# Side-chain chemistry at the interface of a minibinder and a Microlunatus TLP18.3 family protein

A surface that mixes nonpolar groups, charges and strand backbone poses a difficult chemical problem: a binder must cover the hydrophobic parts without burying a polar group that has no partner. The site examined here was such a surface, on the TLP18.3, Psb32 and MOLO-1 founding protein of phosphatase from Microlunatus. The sequence used may represent one domain of that protein.

Target sequence: MSAGELVPASTAKPDLTDPFRPVHGTGPLTPYEIDRIERVIRYARQNSGLDYSVLIGQTEPDSRAYARRLHAALPDPDHTVLVFVDLGSRVLEIVTGVAATRVLGDNECRLAAATMQSNFVAHDLAGGLTAGIQQLATAATPAPTLHLSDKPY

Starting minibinder, 88 residues: SEEEEAEEFEVFGFGQQGWKNIPIIIALSSSPEKLKRAIRRLKRIYRIAKRKYKRSKNKRVRKYLKKLLKWVKRYIRFYRRLLKAIEQ

Backbone model:
Amino acid sequence: MSAGELVPASTAKPDLTDPFRPVHGTGPLTPYEIDRIERVIRYARQNSGLDYSVLIGQTEPDSRAYARRLHAALPDPDHTVLVFVDLGSRVLEIVTGVAATRVLGDNECRLAAATMQSNFVAHDLAGGLTAGIQQLATAATPAPTLHLSDKPY
Amino acid sequence: SEEEEAEEFEVFGFGQQGWKNIPIIIALSSSPEKLKRAIRRLKRIYRIAKRKYKRSKNKRVRKYLKKLLKWVKRYIRFYRRLLKAIEQ
């Protein structure tokens, strides 16, 4: 029986090829850049036990309060680090949930923000986000022996 | 055939994208309109999958569609929450 010949991925209906991603054709990140960031977030979650979310949008006058409101809408806010960026106003906010704050203090978030901003100034939005999230995940990782094993993935 | 139907629904979207671990990235829309469009697309997928679930007697297809319906509903709820927070 030739069951393995039934459906190549190319026969999937268009509205089903990526049903769980928002449309990004007019956003500041290409589909390639979004895939790159998502891979980094998955690895960061595996390594640190925290979730990382990125929002790019337009902030209201109190950007910290706005970012906290967005953070509260995330699925598991207590264990989530939100990176909020408003490119037009040049705003970057990092909001940590209660559990995340226990392992990521203000110093770690400030250092990651500096890394992100350095890349944003060089016009590398995706590079800044990936580098900053990797830096946060490393800082949140509880033990120095975490990478003694073989490659995890 | 039931086997062909089951394999078609495995390709239907659930296994192709590797979405079993969901890091939420919302890099993604500076526009409520993009979120509204995503919600509409997911609701259409939900309706199609639910109809196929009700009609199918194939155990593999039903199990697969049940998982798909669960994930689609989670995303619709999340996007609605986010849209509400943005529009406040």
């Amino acid at each position: 029986m030739s069951a393995g010949e039934l459906v190549p991925a190319s026969t999937a209906k268009p509205d089903l090829t990526d049903p769980f991603r928002p449309v990004h054709g007019t956003g500041p990140l290409t589909p390639y850049e979004i895939d790159r960031i998502e891979r980094v977030i998955r690895y960061a979650r595996q390594n640190s036990g925290l979730d990382y979310s990125v929002l790019i949008g337009q902030t209201e006058p109190d950007s910290r309060a706005y970012a906290r409101r967005l953070h509260a809408a995330l699925p598991d806010p207590d264990h989530t680090v939100l990176v909020f960026v408003d490119l037009g106003s040049r705003v970057l906010e990092i909001v940590t949930g209660v559990a995340a704050t226990r392992v990521l203090g203000d110093n770690e978030c400030r250092l990651a923000a500096a890394t992100m901003q350095s890349n944003f100034v060089a016009h590398d939005l995706a590079g800044g986000l990936t580098a900053g999230i990797q830096q946060l995940a490393t800082a949140a990782t509880p033990a120095p022996t975490l990478h003694l094993s073989d490659k995890p993935y | 055939s039931e086997e062909e139907e089951a394999e078609e629904f495995e390709v239907f979207g659930f296994g192709q994208q590797g979405w079993k671990n969901i890091p939420i990235i919302i890099a993604l829309s500076s526009s409520p309109e993009k979120l509204k469009r995503a919600i509409r697309r997911l609701k259409r997928i939900y309706r199609i999958a639910k109809r196929k679930y009700k009609r199918s007697k194939n155990k593999r297809v039903r199990k697969y569609l049940k998982k798909l319906l669960k994930w689609v509903k989670r995303y619709i709820r999340f996007y609605r929450r986010l849209l509400k927070a943005i529009e406040q």

All structures and binding outcomes were computational estimates, and none was measured. Each variant carried one or two substitutions in the binder and was compared with the running best, initially the starting design.

## The binder's strand and surrounding helices

The first variant, I24→T, altered a loop residue that only grazed target Y52. Predicted binding was essentially unchanged, and the substitution was not kept. In a shifted pose, T24 lay against target I41 and binder A85 reached target L70, with no net benefit.

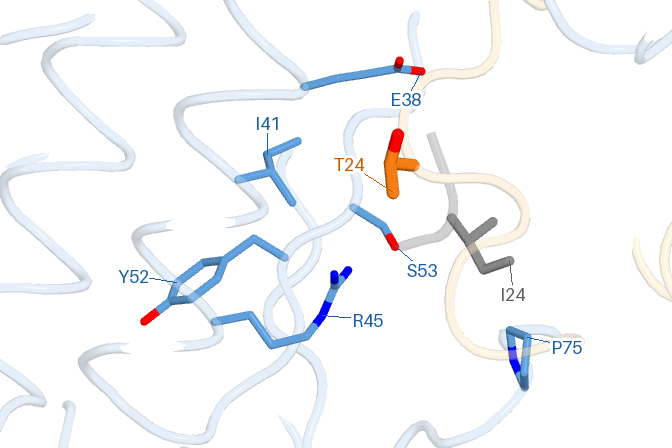
I24→T near target E38, I41 and Y52, with the old side chain gray, the new one orange and target residues blue. Dashes in these pictures mark polar contacts in a single prediction; the text follows the consensus of the predictions, so the two can differ.

L42→I and L82→W together replaced leucines that rested on target P19 and L55, respectively. The pair was predicted to destabilize the complex severely, and no reliable pose emerged. The large indole may have crowded the interface, or the β-branched isoleucine may have fitted its helix poorly; the effects could not be separated.

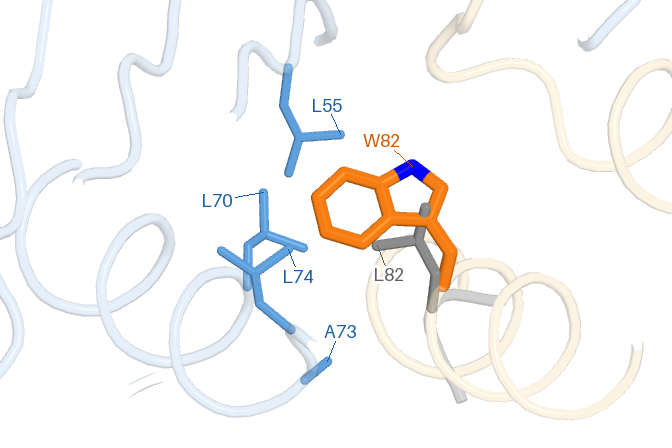
L82→W laid onto the earlier design's pose, beside target L55, L70, A73 and L74.

Binder I45 contacted target L16 and P19, while Y75 lay on target F20. With I45→Y and Y75→F, the design performed about equally well in silico and was not adopted. Y45 retained L16 but not P19, and F75 stayed on F20. As the pose moved, binder I22 and L42 also met F20, and I24 formed a backbone hydrogen bond with target V54. The hydroxyl of Y75 thus appeared dispensable in this combination.

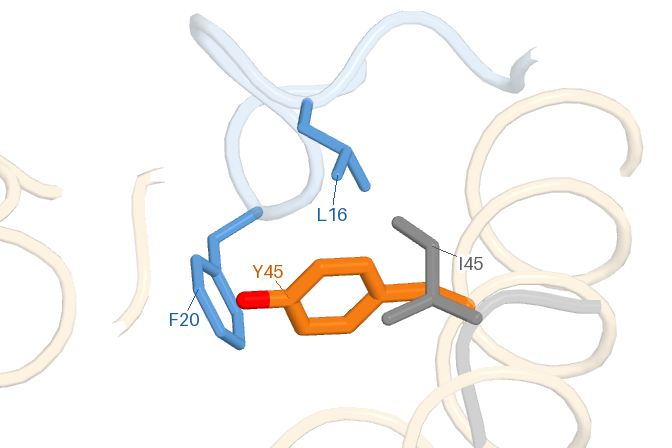
I45→Y near target L16 and F20, with the old binder laid onto the new pose.

W19→V and L28→A shortened a residue that lay against target F20 and another that brushed target V23 and I56. This variant was less likely to bind, by the model, and could not be placed with confidence. Lost nonpolar surface was a plausible cause, at either position or both.

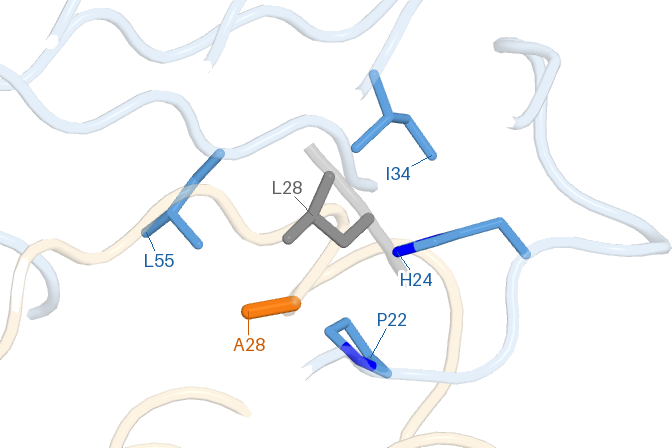
L28→A laid onto the earlier design's pose, near target P22, H24, I34 and L55.

A85→E changed a residue in the binder's last helix whose backbone hydrogen-bonded to target R69. It was predicted to diminish binding sharply, leaving no dependable pose. Although glutamate might seem a natural partner for arginine, this close approach may have left no room for a longer, charged side chain.

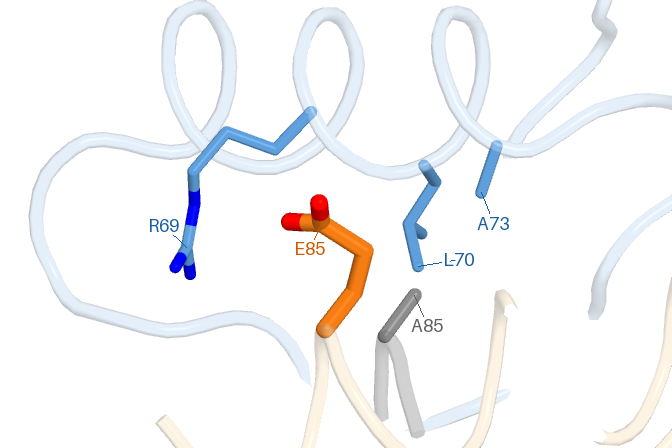
A85→E beside target R69, L70 and A73.

G13→A, at a loop position without steady target contact, was combined with F78→K, whose original ring rested on target L74 and P75. The variant underperformed badly in silico, and its pose was unresolved. Placing a charge against a nonpolar patch offered a likely explanation, though the glycine had also changed.

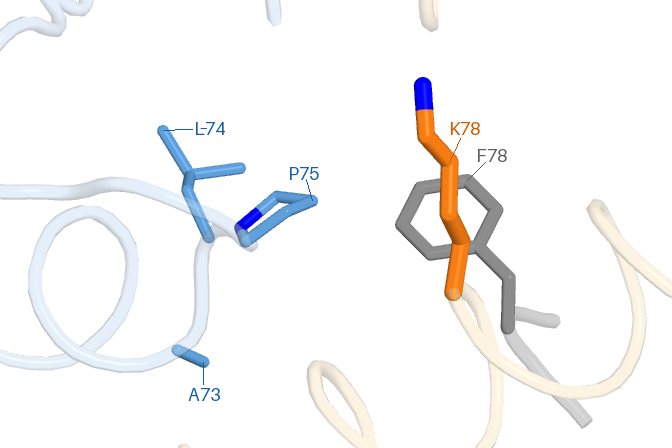
F78→K beside target A73, L74 and P75.

G13→A was then paired with A27→V, in the binder's strand, where alanine lightly touched target L29, V54 and I56. By the model, binding was about as likely as before, so the starting design remained the running best. A13 still made no steady contact, and V27 met target P28 in a shifted pose. Binder I24, I25 and I26 gained contacts with target V54, I34 and F20, respectively, while Y75 left F20. The apparent tolerance of A13 pointed to F78→K as the main liability in the preceding variant.

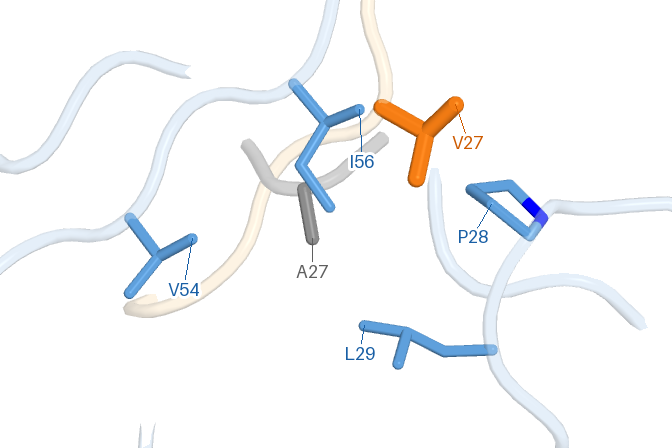
A27→V near target P28, L29, V54 and I56.

## Along the target's proline-rich loop

Binder R41 made only glancing contact with target D15, D18, R21 and V23. R41→Q was predicted to stabilize the complex, and this variant became the running best. Q41 settled against V23 as the pose shifted. Binder L42 exchanged target P19 for F20 and V23, and binder R44 hydrogen-bonded to the backbone of target A12. A shorter, neutral side chain probably fitted this loop better than an arginine that had not firmly engaged either aspartate.

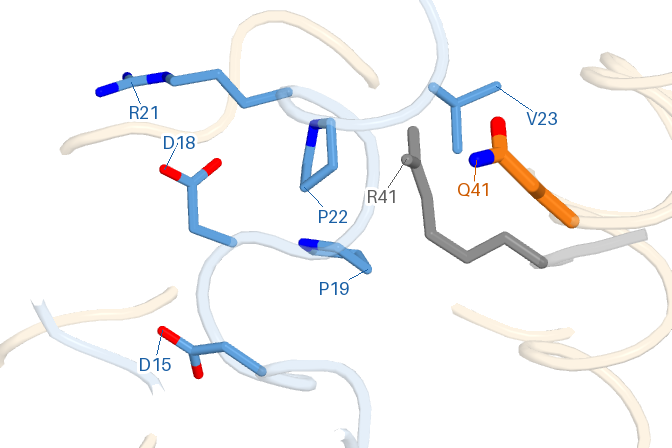
R41→Q near target D15, D18, R21 and V23.

In the new running best, binder L28 skirted target H24, I56 and G57. L28→V underperformed in silico and was discarded. V28 kept only a faint contact with I56; binder I22 lost target P75, although Y79 gained target V23. As the earlier alanine variant had hinted, the reach of leucine seemed useful here.

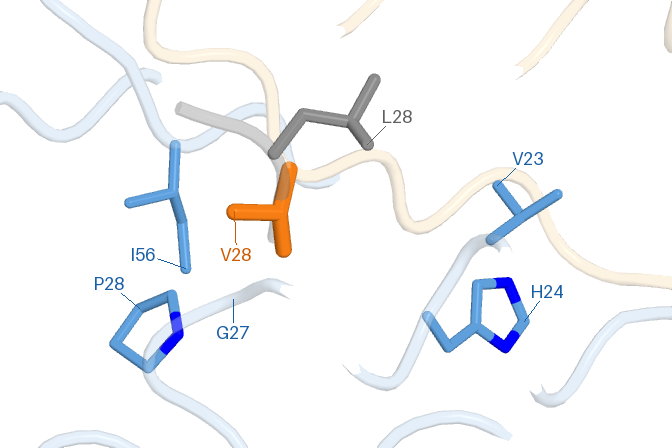
L28→V near target V23, H24 and I56.

## The binder's C-terminal helix

Y79→N removed a ring that both lay against target H24 and hydrogen-bonded to it. The model judged this variant much less likely to bind and found no trustworthy pose. Asparagine can form hydrogen bonds, but it presumably lacked the length and flat surface needed to replace tyrosine.

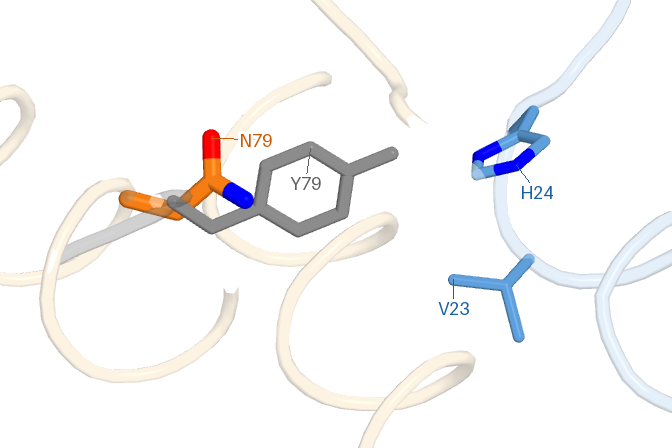
Y79→N laid onto the earlier design's pose, beside target V23 and H24.

I86→K altered a residue only loosely associated with target E60, Y66, R69 and L70. A large loss of binding was predicted, with no credible pose. Such light contacts did not readily explain the result, though repulsion from R69 or a less stable binder fold may have contributed.

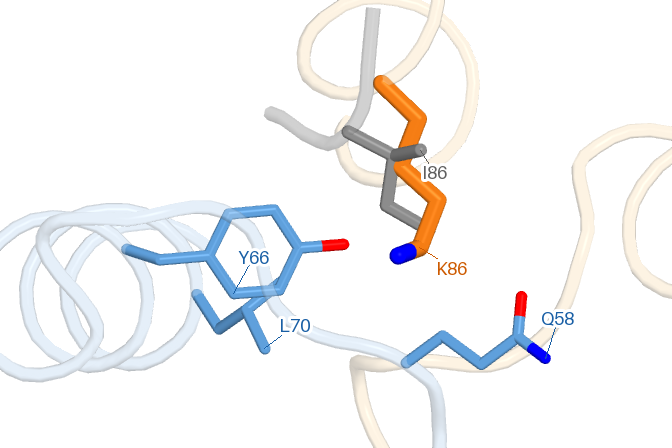
I86→K laid onto the earlier design's pose, near target Q58, Y66 and L70.

Binder Y64 contacted target L16 and hydrogen-bonded to its backbone, while F78 still covered target L74 and P75. Y64→M with F78→Y was predicted to destabilize the complex greatly, and the arrangement of the chains became uncertain. Methionine could not reproduce the tyrosine's hydrogen bond, and Y78 brought a hydroxyl to a nonpolar surface. Either could have been responsible.

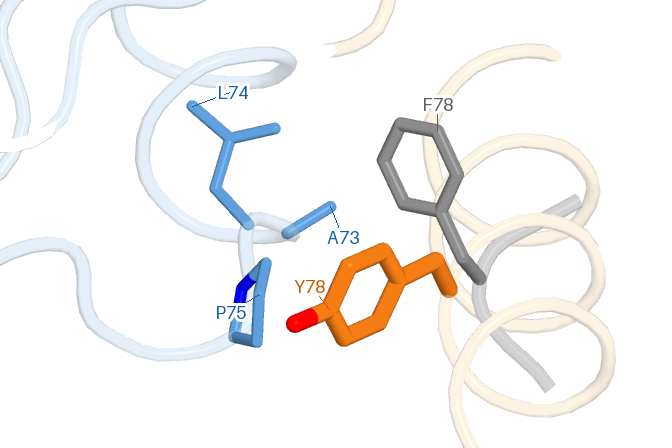
F78→Y beside target A73, L74 and P75.

F78→Y was also combined with Q41→R, which restored arginine where glutamine had touched target V23. This variant fell far below the running best in silico, again without a reliable pose. Arginine had already been the less favored residue at position 41, but the starting design had held a pose with it. Suspicion therefore also fell on Y78, although it was never tested alone.

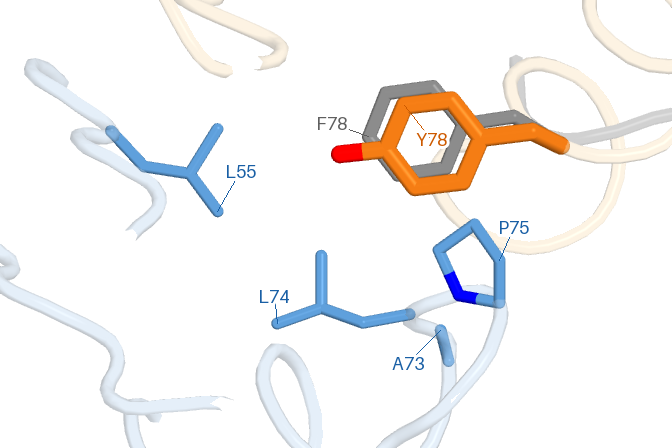
F78→Y near target L55, A73, L74 and P75.

L68→V shortened a residue nestled against target L16, P19 and F20, and the accompanying Q88→E changed one that rested on target R69. Together they were predicted to diminish binding. V68 had no steady contact, and E88 only grazed R69 despite its opposite charge. The pose shifted, separating binder I22, I25 and L42 from target P75, V54 and V23, respectively. Valine was probably too short, but its share of the loss was unknown.

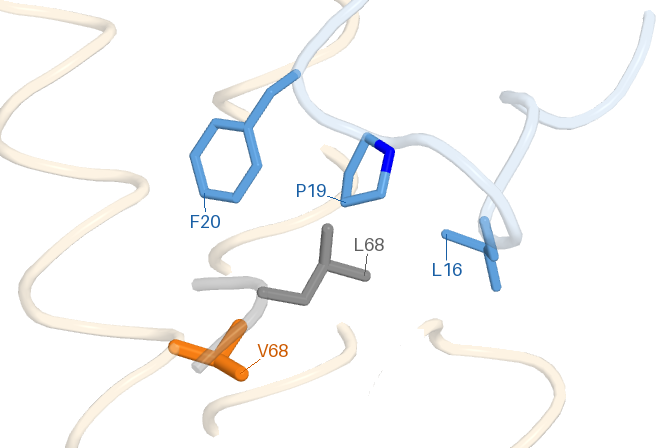
L68→V near target L16, P19 and F20.

## The binder's strand, its adjoining loops and the following helix

Binder S30 hydrogen-bonded to the backbone of target Q58, whereas K34 by then had no steady partner. S30→L with K34→H outperformed the running best in silico, and both substitutions were carried forward. L30 lay against target G57 and L70, while H34 remained without steady contact. Binder Y79 gained target V23, and I25 lost its packing with target V54. Nonpolar burial by L30 may have outweighed the lost hydrogen bond, though an indirect effect of H34 could not be excluded.

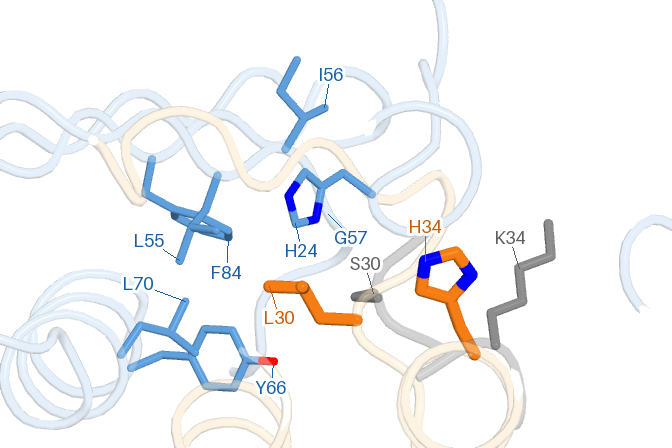
S30→L and K34→H near target H24, G57 and L70.

I24→H and Q41→R replaced residues in contact with target E38 and I41, and with target V23, respectively. The result was less likely to bind, by the model, and was set aside. In an altered pose, H24 touched I41 and hydrogen-bonded through its backbone to target S53 and V54, while R41 bonded to the backbone of target P19. Binder I25 and L30 also gained contacts, but W19, L42 and R44 lost theirs with target P19, V23 and A12. The restored arginine may have unsettled this loop region, although the histidine could also have contributed.

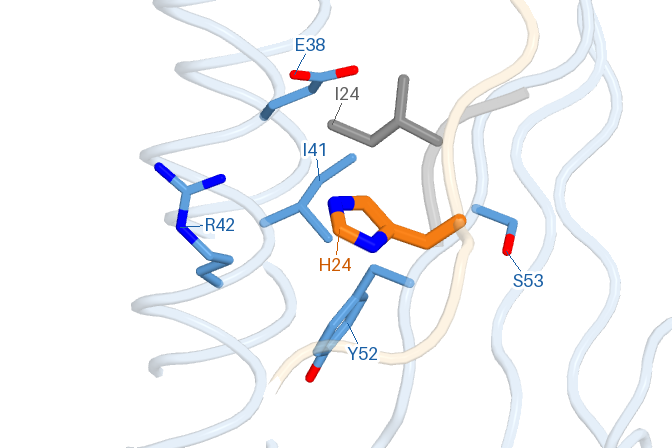
I24→H near target E38, I41 and S53, with the old binder laid onto the new pose.

A38→M enlarged a residue that just reached target V23, and Y79→D removed the ring contacting target V23 and H24. The predicted destabilization was large, and no pose could be trusted. This agreed with the asparagine result, suggesting that short polar groups could not replace Y79, though crowding by methionine remained possible.

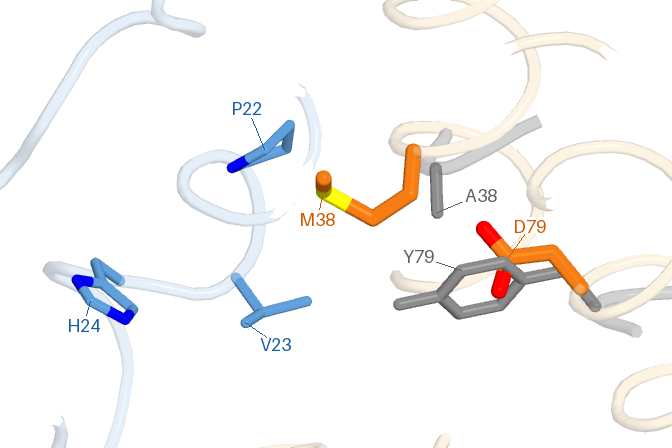
Y79→D and A38→M near target P22, V23 and H24.

P23→K and A27→V changed residues that lightly touched target S53 and V54, and target I56 and G57, respectively. The pair was predicted to boost binding greatly and became the running best. In a shifted pose, V27 formed backbone hydrogen bonds with target V54 and I56 and rested on L55. K23 lay against target R45 despite their like charges. Binder N21 gained hydrogen bonds to target E38 and R42, while F9 left target T17 and W19 left target P19 and F20.

Valine favors strand geometry, and removing proline frees the backbone and restores an amide hydrogen, so both may have eased strand pairing. Neither could take sole credit: A27→V had brought no gain alongside G13→A in the starting design, and P23→K was never isolated.

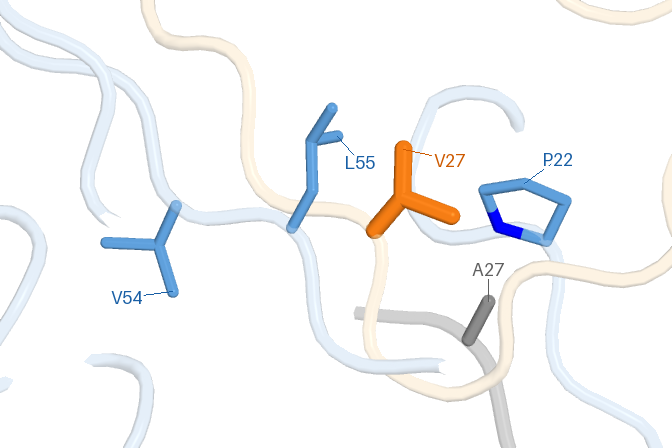
A27→V near target P22, V54 and L55, with the old binder laid onto the new pose.

## The interface as a whole

The best design overall carried P23→K, A27→V, S30→L, K34→H and R41→Q. By the model, it was far more likely to bind than the starting design, and its interface was confidently predicted.

Final sequence: SEEEEAEEFEVFGFGQQGWKNIKIIIVLSLSPEHLKRAIRQLKRIYRIAKRKYKRSKNKRVRKYLKKLLKWVKRYIRFYRRLLKAIEQ

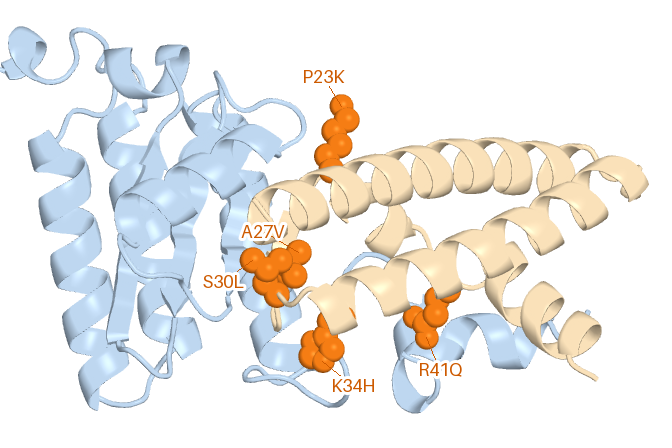
The whole final complex, with the target pale blue, the binder pale orange and side chains that differ from the start shown as orange spheres.

The predictions favored a binder that paired its backbone with target V54 and I56, through I25, V27 and L30, and surrounded that pairing with nonpolar side chains. These included valine at 27 against target L55, leucine at 28 against V23 and I34, and leucine at 30 against L70. Phenylalanine was favored at binder position 78, over target A73, L74 and P75, as were tyrosine at 79 and neutral glutamine at 41. Binder F14, I22 and Y75 covered target F20, and a small alanine at 85 approached target R69. Polar support came from binder Q17 with target D35, N21 with E38 and R42, and R81 with the backbone of A72 and A73, although these were not tested individually.

The predictions argued against shortening L28 or Y79, introducing glutamate at 85 or lysine at 86, and restoring arginine at 41. Less certainly, because the evidence came from paired substitutions, they disfavored polar groups at 78, tryptophan at 82 and a shorter residue at 68. Overall, the model favored backbone pairing and close nonpolar fit over charges placed near an opposite charge on the target.